Changing a nanobody against a bacterial YCII-related protein

The target is a YCII-related domain-containing protein from bacteria, with the sequence: MYIVNLNYIKEVSEVEKHLEEHIKFLEKYYEMGKFICSGRKNPRTGGVILLNAESLSEVEKIILEDPFNINEIAEYEITEFFPTKYNKNFKIFVE

The starting nanobody, numbered sequentially along its chain, is: QVQLQESGGGLVQAGGSLRLSCAASGSNSSFAFMGWYRQAPGKEREQVAGITVVGIIAYADSVKGRFTISRDNDTVYLQMNSLKPEDTAVYYCAARHFGFIVPTSRNRYWGQGTQVTVSS

Backbone model:
């Protein structure tokens, strides 16, 4: 399971220009069952995406489809972790 | 050691065309991104066009419909049509890998630049 941490490197005005296409990118990967949840950070310095993928290479390819990546809106940090404890209602995402 | 070499710059009259190319060498893996940037005297460097290994393309608004980026493995091209005096700048090739835990900016490489001069 992966956490993708987005940190904005441009002003929020530039973020807003690409936000609609970024949302379409998110919708694609929710529909594919890869994305579990995502949201803005507080304060609004970026966002976080929680996802399942088969490998780090797959996560990197997914990130290349994000309009925030090619337009240099955000930098990305990827953390892989292995859930060993979780709420029972979260089980459908762990397996 | 990664090296990027631009070519194809020069002097051209307004309305003319140029084709830039950039060959990358010295990497064991394909670049996730390759792109073109430009810097005019007294201005900040700006992204002109970019292309990813998964085929995503972006252009600056100022060049849309006039410039075309393409890529063949680790060589990137910029076809520049209907050139304007405002396109006068040093054009830089850039490439980047993904960094798993490292910010993306640490994985970026730059070429030496090629001068493009568009006369009236």
């Amino acid at each position: 399971m992966y956490i993708v941490n987005l940190n904005y490197i441009k002003e929020v005005s530039e973020v807003e220009k690409h936000l609609e296409e970024h949302i379409k990118f998110l919708e694609k990967y929710y529909e594919m069952g890869k994305f579990i949840c995502s949201g803005r950070k507080n304060p609004r310095t970026g966002g976080v995406i929680l996802l399942n993928a088969e490998s780090l290479s797959e996560v990197e390819k997914i990130i290349l489809e994000d309009p925030f990546n090619i337009n240099e809106i955000a930098e990305y940090e990827i953390t892989e972790f292995f859930p060993t404890k979780y709420n029972k209602n979260f089980k459908i995402f762990v397996e | 050691q990664v090296q990027l070499q631009e070519s194809g710059g020069g002097l051209v009259q307004a309305g003319g065309s140029l084709r830039l190319s950039c060959a990358a060498s010295g990497s064991n893996s394909s670049f996730a991104f390759m792109g073109w940037y430009r810097q005019a005297p007294g201005k900040e460097r700006e992204q002109v066009a970019g292309i990813t290994v998964v085929g995503i393309i972006a252009y600056a608004d100022s060049v849309k419909g006039r410039f075309t980026i393409s890529r063949d493995n680790d060589t990137v091209y910029l076809q520049m049509n209907s050139l304007k005096p405002e396109d006068t700048a040093v054009y830089y090739c850039a490439a980047r890998h993904f960094g798993f835990i490292v910010p993306t900016s640490r994985n970026r490489y730059w070429g030496q630049g090629t001068q493009v001069t568009v006369s009236s």

All structures and effects on binding described here are computed, not measured.

The first mutant is I56→T + F100→G + I101→T. In CDR2, I56 packs against the target's E65 and I70. In CDR3, F100 rests on target E60 and pairs backbones with I78, which nanobody I101 only grazes. The predicted effect on binding, judged against the starting design, is an improvement. T56 keeps the I70 contact and hydrogen-bonds to the backbone of target L64, while G100 offers its backbone to E60. Smaller, more polar residues may suit this acidic surface, though their contributions cannot be separated. All three changes carry forward.

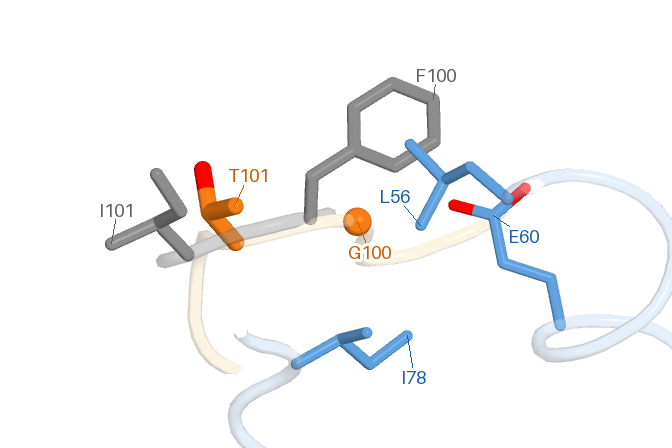
F100→G and I101→T near target L56, E60 and I78, with old side chains gray, new ones orange and target residues blue. In every panel, a dashed line is a polar contact in that particular model; the text goes by what most predictions agree on, which may be fewer bonds.

R108→K alters a CDR3 arginine that forms a salt bridge with target E72. Think of it as neutral for predicted binding. Lysine makes the same bridge, suggesting that the positive charge matters more than the group carrying it. R108 stays.

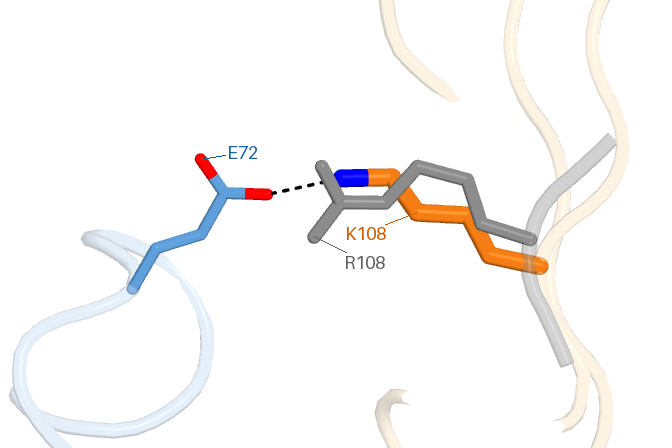
R108→K beside target E72.

V102→R + P103→I + T104→D rewrites a stretch of CDR3 that only brushes the target strand at E75 and Y76. In the prediction, it seems to help greatly. R102 forms a salt bridge with target E75, and I103 packs against E60, I63 and Y76 while pairing backbones with Y76. Nanobody T101 now meets target L56 and pairs with I78, and the G99 backbone bonds to E60. Removing proline frees a backbone NH, which probably lets the loop lie along the strand, even though D104 sits near the like charge of target E75. This becomes the best design so far.

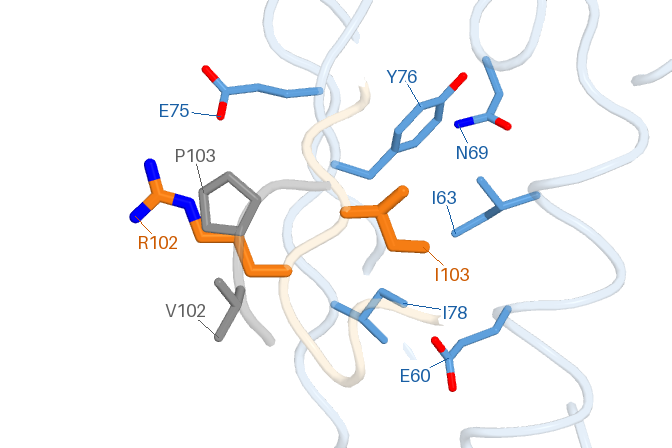
P103→I and V102→R near target E60, I63, E75 and Y76, with the old binder overlaid on the new pose.

In F33→I + A58→S + G100→M, CDR1's F33 and CDR2's A58 both start out against target I70, and G100 bonds to E60. Once these are tried, modelled binding drops sharply. I33 touches target L64 instead of I70, and M100 touches L56 but gives up the E60 bond. Nanobody V54 and I103 also lose some packing. These losses apparently outweigh new hydrogen bonds from S58 to target N71 and from S105 to target E75.

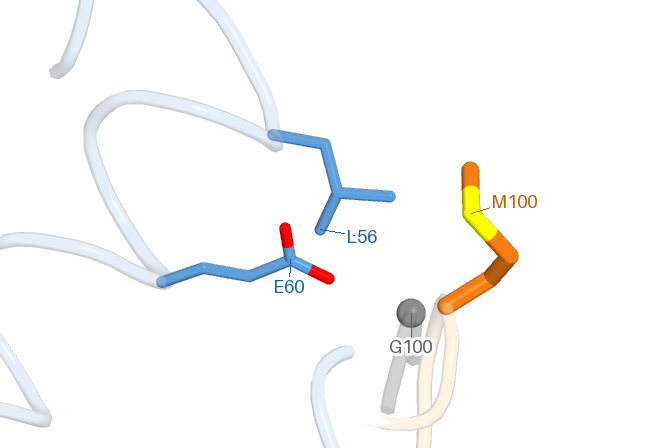
G100→M near target L56 and E60.

F33→W enlarges the aromatic ring that sits on target I70. The computed binding call is a loss. Tryptophan still reaches I70, but nanobody T52 no longer does, so the larger ring may crowd its neighbor off this shared hydrophobic spot.

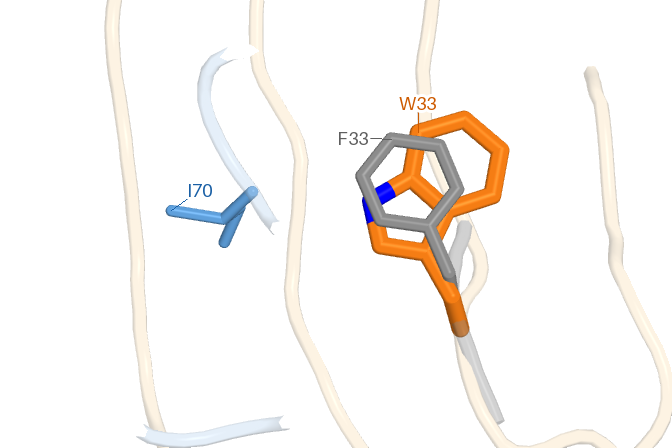
F33→W beside target I70.

F33→Y + G99→K + T101→P changes the same ring, the glycine bonded to target E60, and the threonine that meets L56 and I78. With these made, the nanobody is expected to grip more loosely than the best design so far. Y33 keeps I70, and P101 keeps the I78 backbone bond but leaves L56. K99 hardly reaches E60 despite its opposite charge, and nanobody V54, R96 and I103 lose contacts too. The loop may need glycine's flexibility more than an added charge.

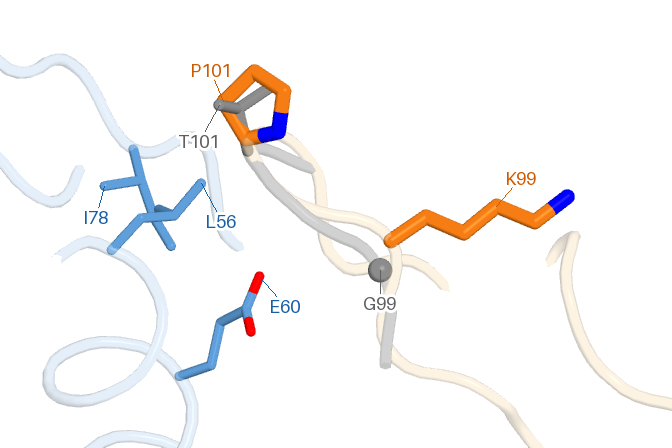
T101→P and G99→K near target L56, E60 and I78.

Next comes T52→I + G99→N + I103→L. CDR2's T52 lies against target L64 and I70, G99 bonds to E60, and I103 sits among E60, I63 and Y76. The predicted effect on binding is a large reduction. The mutant cannot be placed reliably on the target, so there are no trustworthy contacts to show which change is responsible.

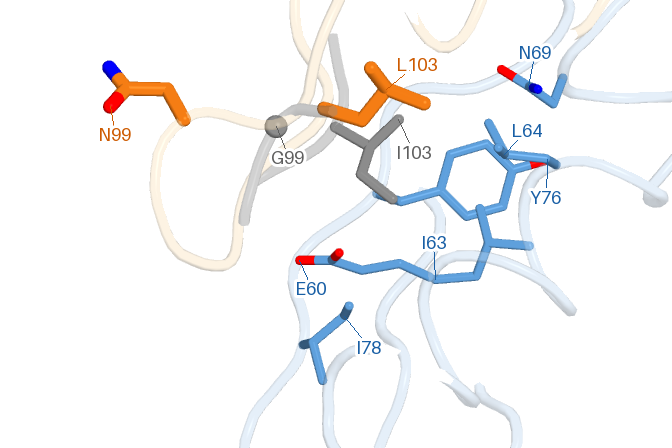
I103→L and G99→N near target E60, I63 and Y76.

F98→K replaces a CDR3 ring that covers target E60 and L64. Think of this as a downgrade to predicted binding. Lysine packs against E60 without forming a salt bridge, and lets go of L64. Covering that leucine seems more useful than bringing a positive charge to the glutamate.

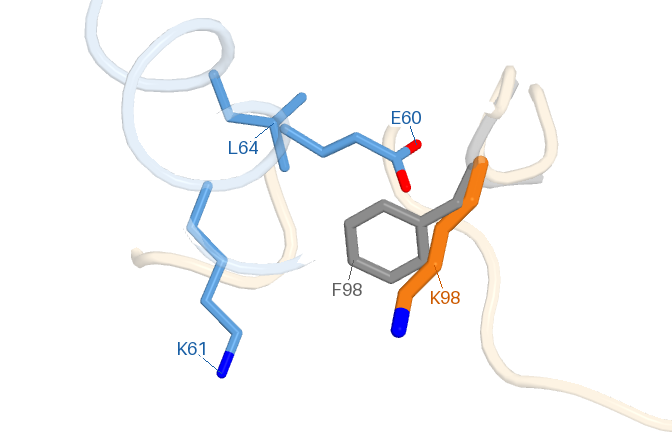
F98→K near target E60, K61 and L64.

F98→Y + G99→F + R106→Y alters that ring, the glycine next to it, and a CDR3 arginine that packs on target I9 and forms a salt bridge with E75. The combination seems to hurt modelled binding badly. Y98 preserves the ring's contacts and Y106 still meets I9, but the salt bridge is gone and F99 finds no stable partner. Those lost polar interactions are the likeliest cause.

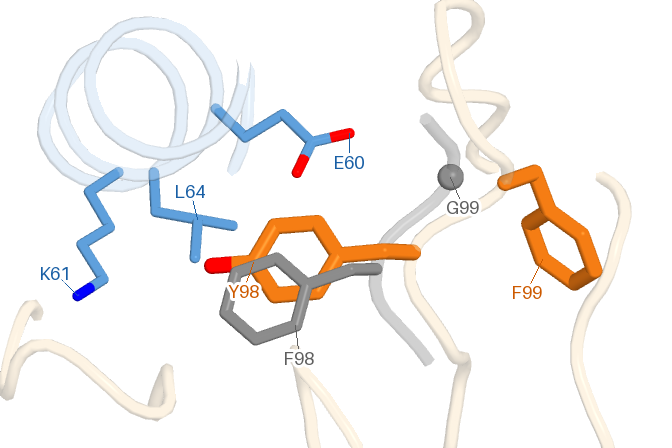
F98→Y and G99→F near target E60, K61 and L64.

In R96→Y + T101→S + D104→Y, all in CDR3, R96 starts with a hydrogen bond to target N69, T101 holds L56 and I78, and D104 lies near the like-charged E75. When this is tried, computed binding drops. Y96 keeps the N69 bond, and Y104 contacts target I63, N69 and Y76. However, Y104 takes over the Y76 backbone pairing from I103, which loses its hold on E60 and I63, and R102 replaces residue 101 opposite target I78. The loop appears to slip by one residue into a less favorable alignment.

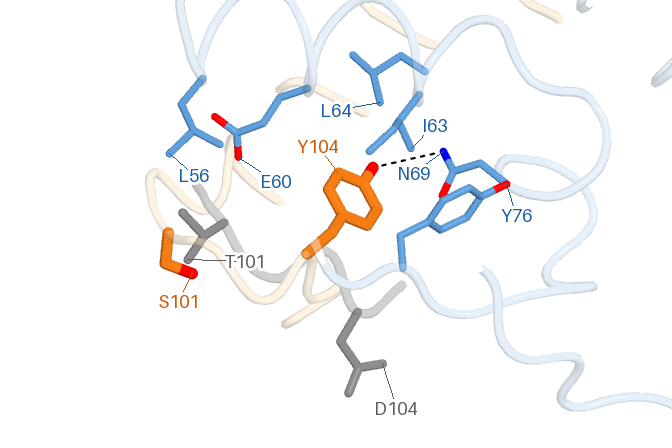
D104→Y and T101→S near target L56, I63, N69 and Y76, with the old binder overlaid on the new pose.

F33→W + I103→P + R108→Y changes the ring on target I70, the isoleucine paired with Y76, and the arginine bridging to E72. The predicted binding call is a heavy loss. The nanobody shifts, leaving W33 with only glancing contact and P103 with nothing steady. Y108 and R96 engage target E72, but framework Q47 loses its bond to the I70 backbone, and G99 its bond to E60. Proline plausibly disrupts the strand pairing, although tryptophan was already unfavorable alone.

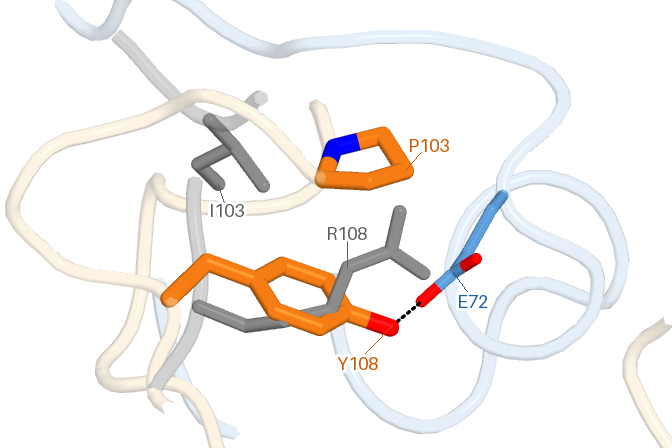
I103→P and R108→Y with target E72, the old binder overlaid on the new pose.

V54→E + G100→I + R106→H involves CDR2's V54, which lies on target K61 and L64, along with G100 at E60 and R106 at I9 and E75. With these in place, the nanobody is expected to hold on far more loosely. I100 keeps the backbone bond, but E54 only skims K61 and H106 has no lasting contact. T56 and R96 lose their hydrogen bonds as well. Giving up both hydrophobic packing and a salt bridge probably explains much of the decline.

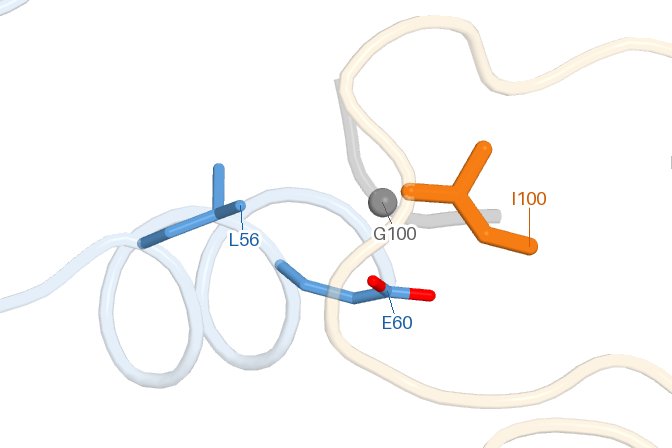
G100→I near target L56 and E60.

A32→I enlarges a small CDR1 residue that touches target L64. Its computed effect on binding is a large reduction. Isoleucine touches the same leucine, so the contacts do not explain the result, though there may simply be too little room for a branched side chain.

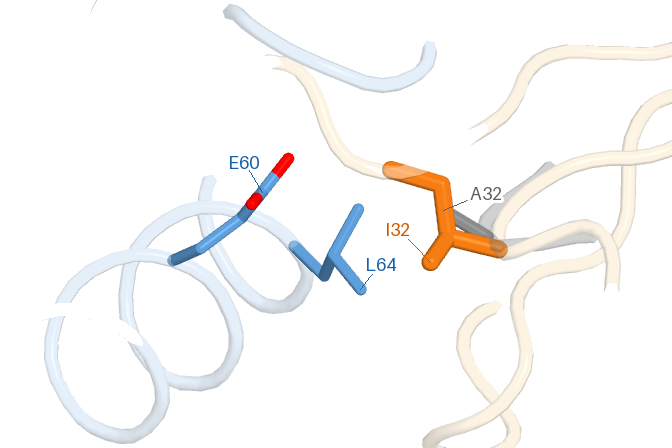
A32→I near target E60 and L64.

T56→I + F98→L + G99→T restores the original residue at 56, where threonine bonds to the backbone of target L64, and changes the ring on E60 and L64 and the glycine bonded to E60. Think of it as a major downgrade in the prediction. L98 keeps the ring's partners and I56 packs on target E65 and I70, but neither I56 nor T99 retains the old hydrogen bond. Added packing apparently cannot replace those bonds.

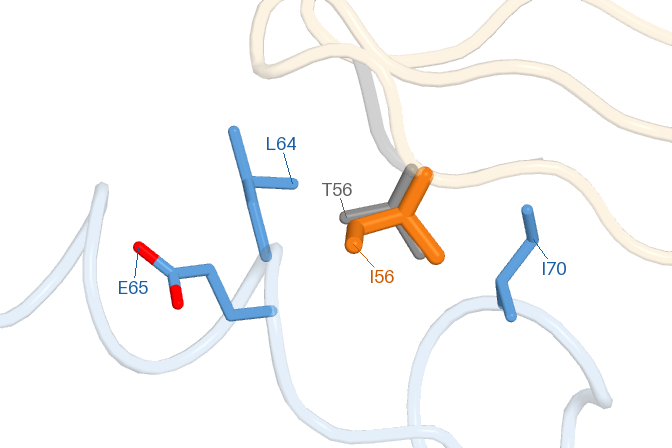
T56→I near target L64, E65 and I70.

R102→K swaps the arginine bridging to target E75 for another positive residue. The change seems to do essentially nothing to modelled binding. Lysine loses the bridge and only brushes target Y76 and E77, which suggests that this bridge contributes little. R102 stays.

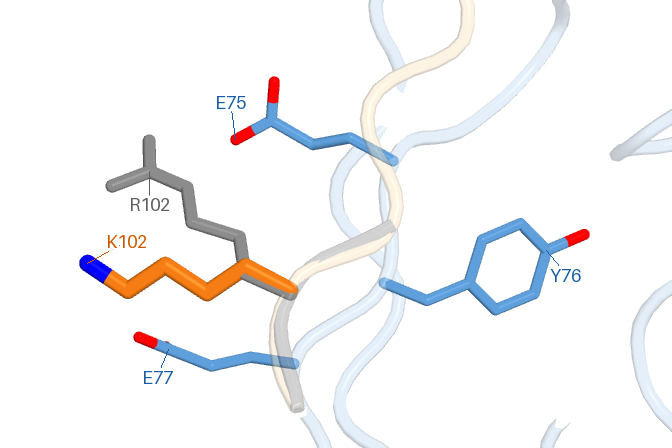
R102→K near target E75, Y76 and E77.

R102→F removes the charge facing target E75 altogether. When it is tried, predicted binding holds steady. The ring lies against target E75 and E77. With arginine, lysine and phenylalanine all comparable, the earlier large gain probably owed little to the R102 salt bridge. Arginine is again kept.

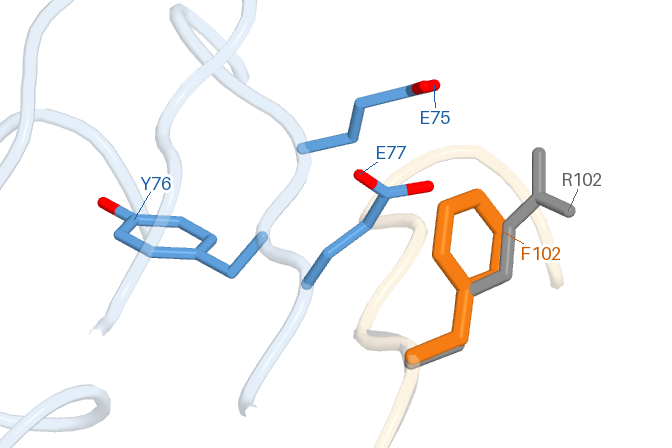
R102→F near target E75, Y76 and E77.

G50→L + G100→D + T101→E replaces a CDR2 glycine at the edge of target I70, the glycine bonded to E60, and the threonine on L56 and I78. The computed binding call is a severe loss. No dependable arrangement of the complex emerges. Placing acids near target E60 could cause repulsion and leucine could crowd position 50, but neither idea is tested alone.

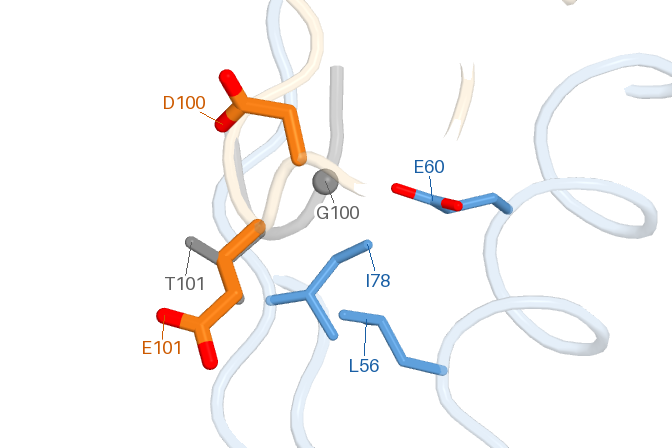
T101→E and G100→D near target L56, E60 and I78.

G50→E + T56→V + R96→F alters the same CDR2 glycine near target I70, the threonine bonded to L64, and the arginine bonded to N69. Once these are made, the expected grip is much looser, and again the nanobody's position is uncertain. Valine and phenylalanine side chains cannot make the old hydrogen bonds, and glutamate adds charge to a tight spot, so any of them could contribute.

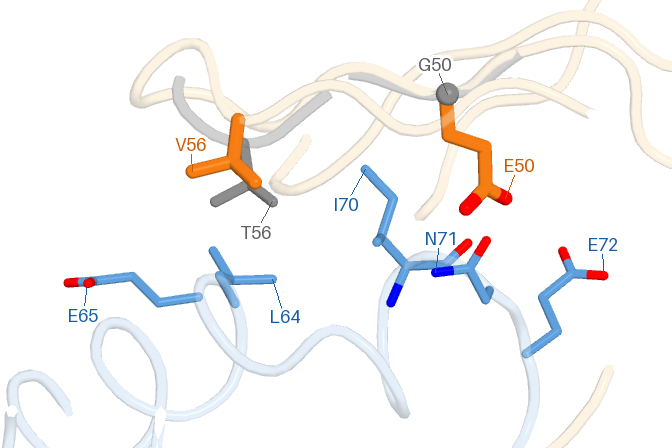
T56→V and G50→E near target L64, I70 and E72, with the mutant overlaid on the earlier design's pose.

S105→P changes a CDR3 serine that rests against target E72. The predicted effect on binding, judged against the best design so far, is an improvement. Proline keeps E72 and also packs against target I9, A74 and E75, while nanobody D104 settles against E75. The ring probably fills a shallow hollow and may stiffen the loop just beyond the paired stretch. This change carries forward.

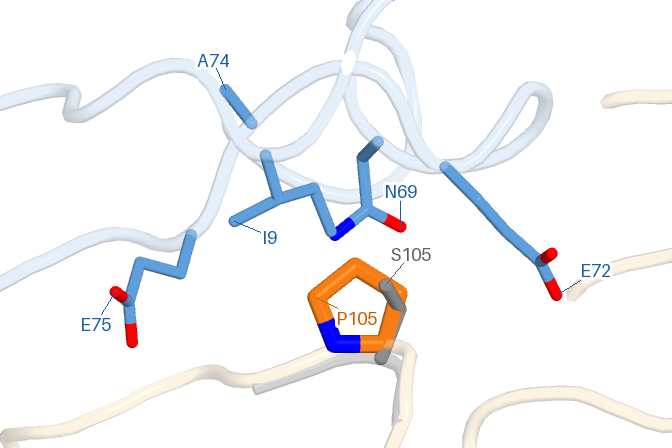
S105→P near target I9, E72, A74 and E75.

The overall best design carries I56→T + F100→G + I101→T + V102→R + P103→I + T104→D + S105→P. It has a confidently modelled interface and is predicted to bind far better than the starting nanobody.

Its sequence is: QVQLQESGGGLVQAGGSLRLSCAASGSNSSFAFMGWYRQAPGKEREQVAGITVVGTIAYADSVKGRFTISRDNDTVYLQMNSLKPEDTAVYYCAARHFGGTRIDPRNRYWGQGTQVTVSS

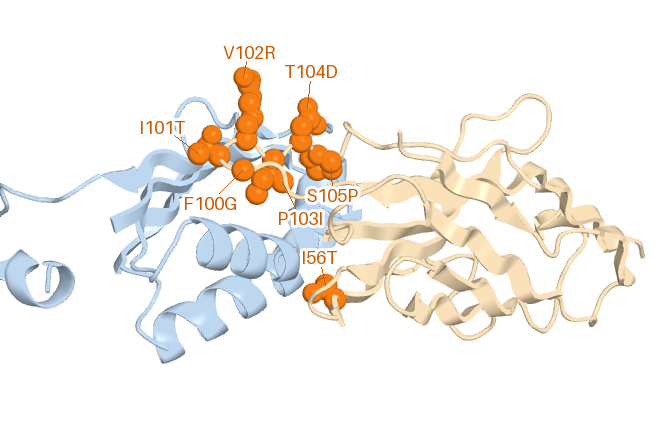
The whole final complex, with the target pale blue, the nanobody pale orange, and side chains that differ from the start as orange spheres.

Against this target, the predictions favor a CDR3 that pairs with the exposed strand, with nanobody T101 opposite target I78 and I103 opposite Y76, and the isoleucine side chain reaching I63. They favor glycines at 99 and 100, whose backbones bond to target E60, and proline at 105 against target I9 and A74.

On the target's helical patch around L64 and I70, the preference is for a close, largely hydrophobic fit: a small alanine at nanobody position 32 and phenylalanines at 33 and 98, supported by T52, V54, A58 and the hydrogen-bonding T56. Framework Y37 and Q47 add bonds to target E72 and the I70 backbone. Positive residues at nanobody 106 and 108 complement target E75 and E72, with arginine or lysine serving at 108, while position 102 tolerates varied side chains.

The predictions argue most directly against extra bulk at nanobody positions 32 and 33 and against lysine at 98. With less certainty, because the changes came in groups, they also discourage replacing the glycines at 50, 99 and 100, putting proline at 103, adding acids near target E60, or shifting CDR3 out of line with the strand.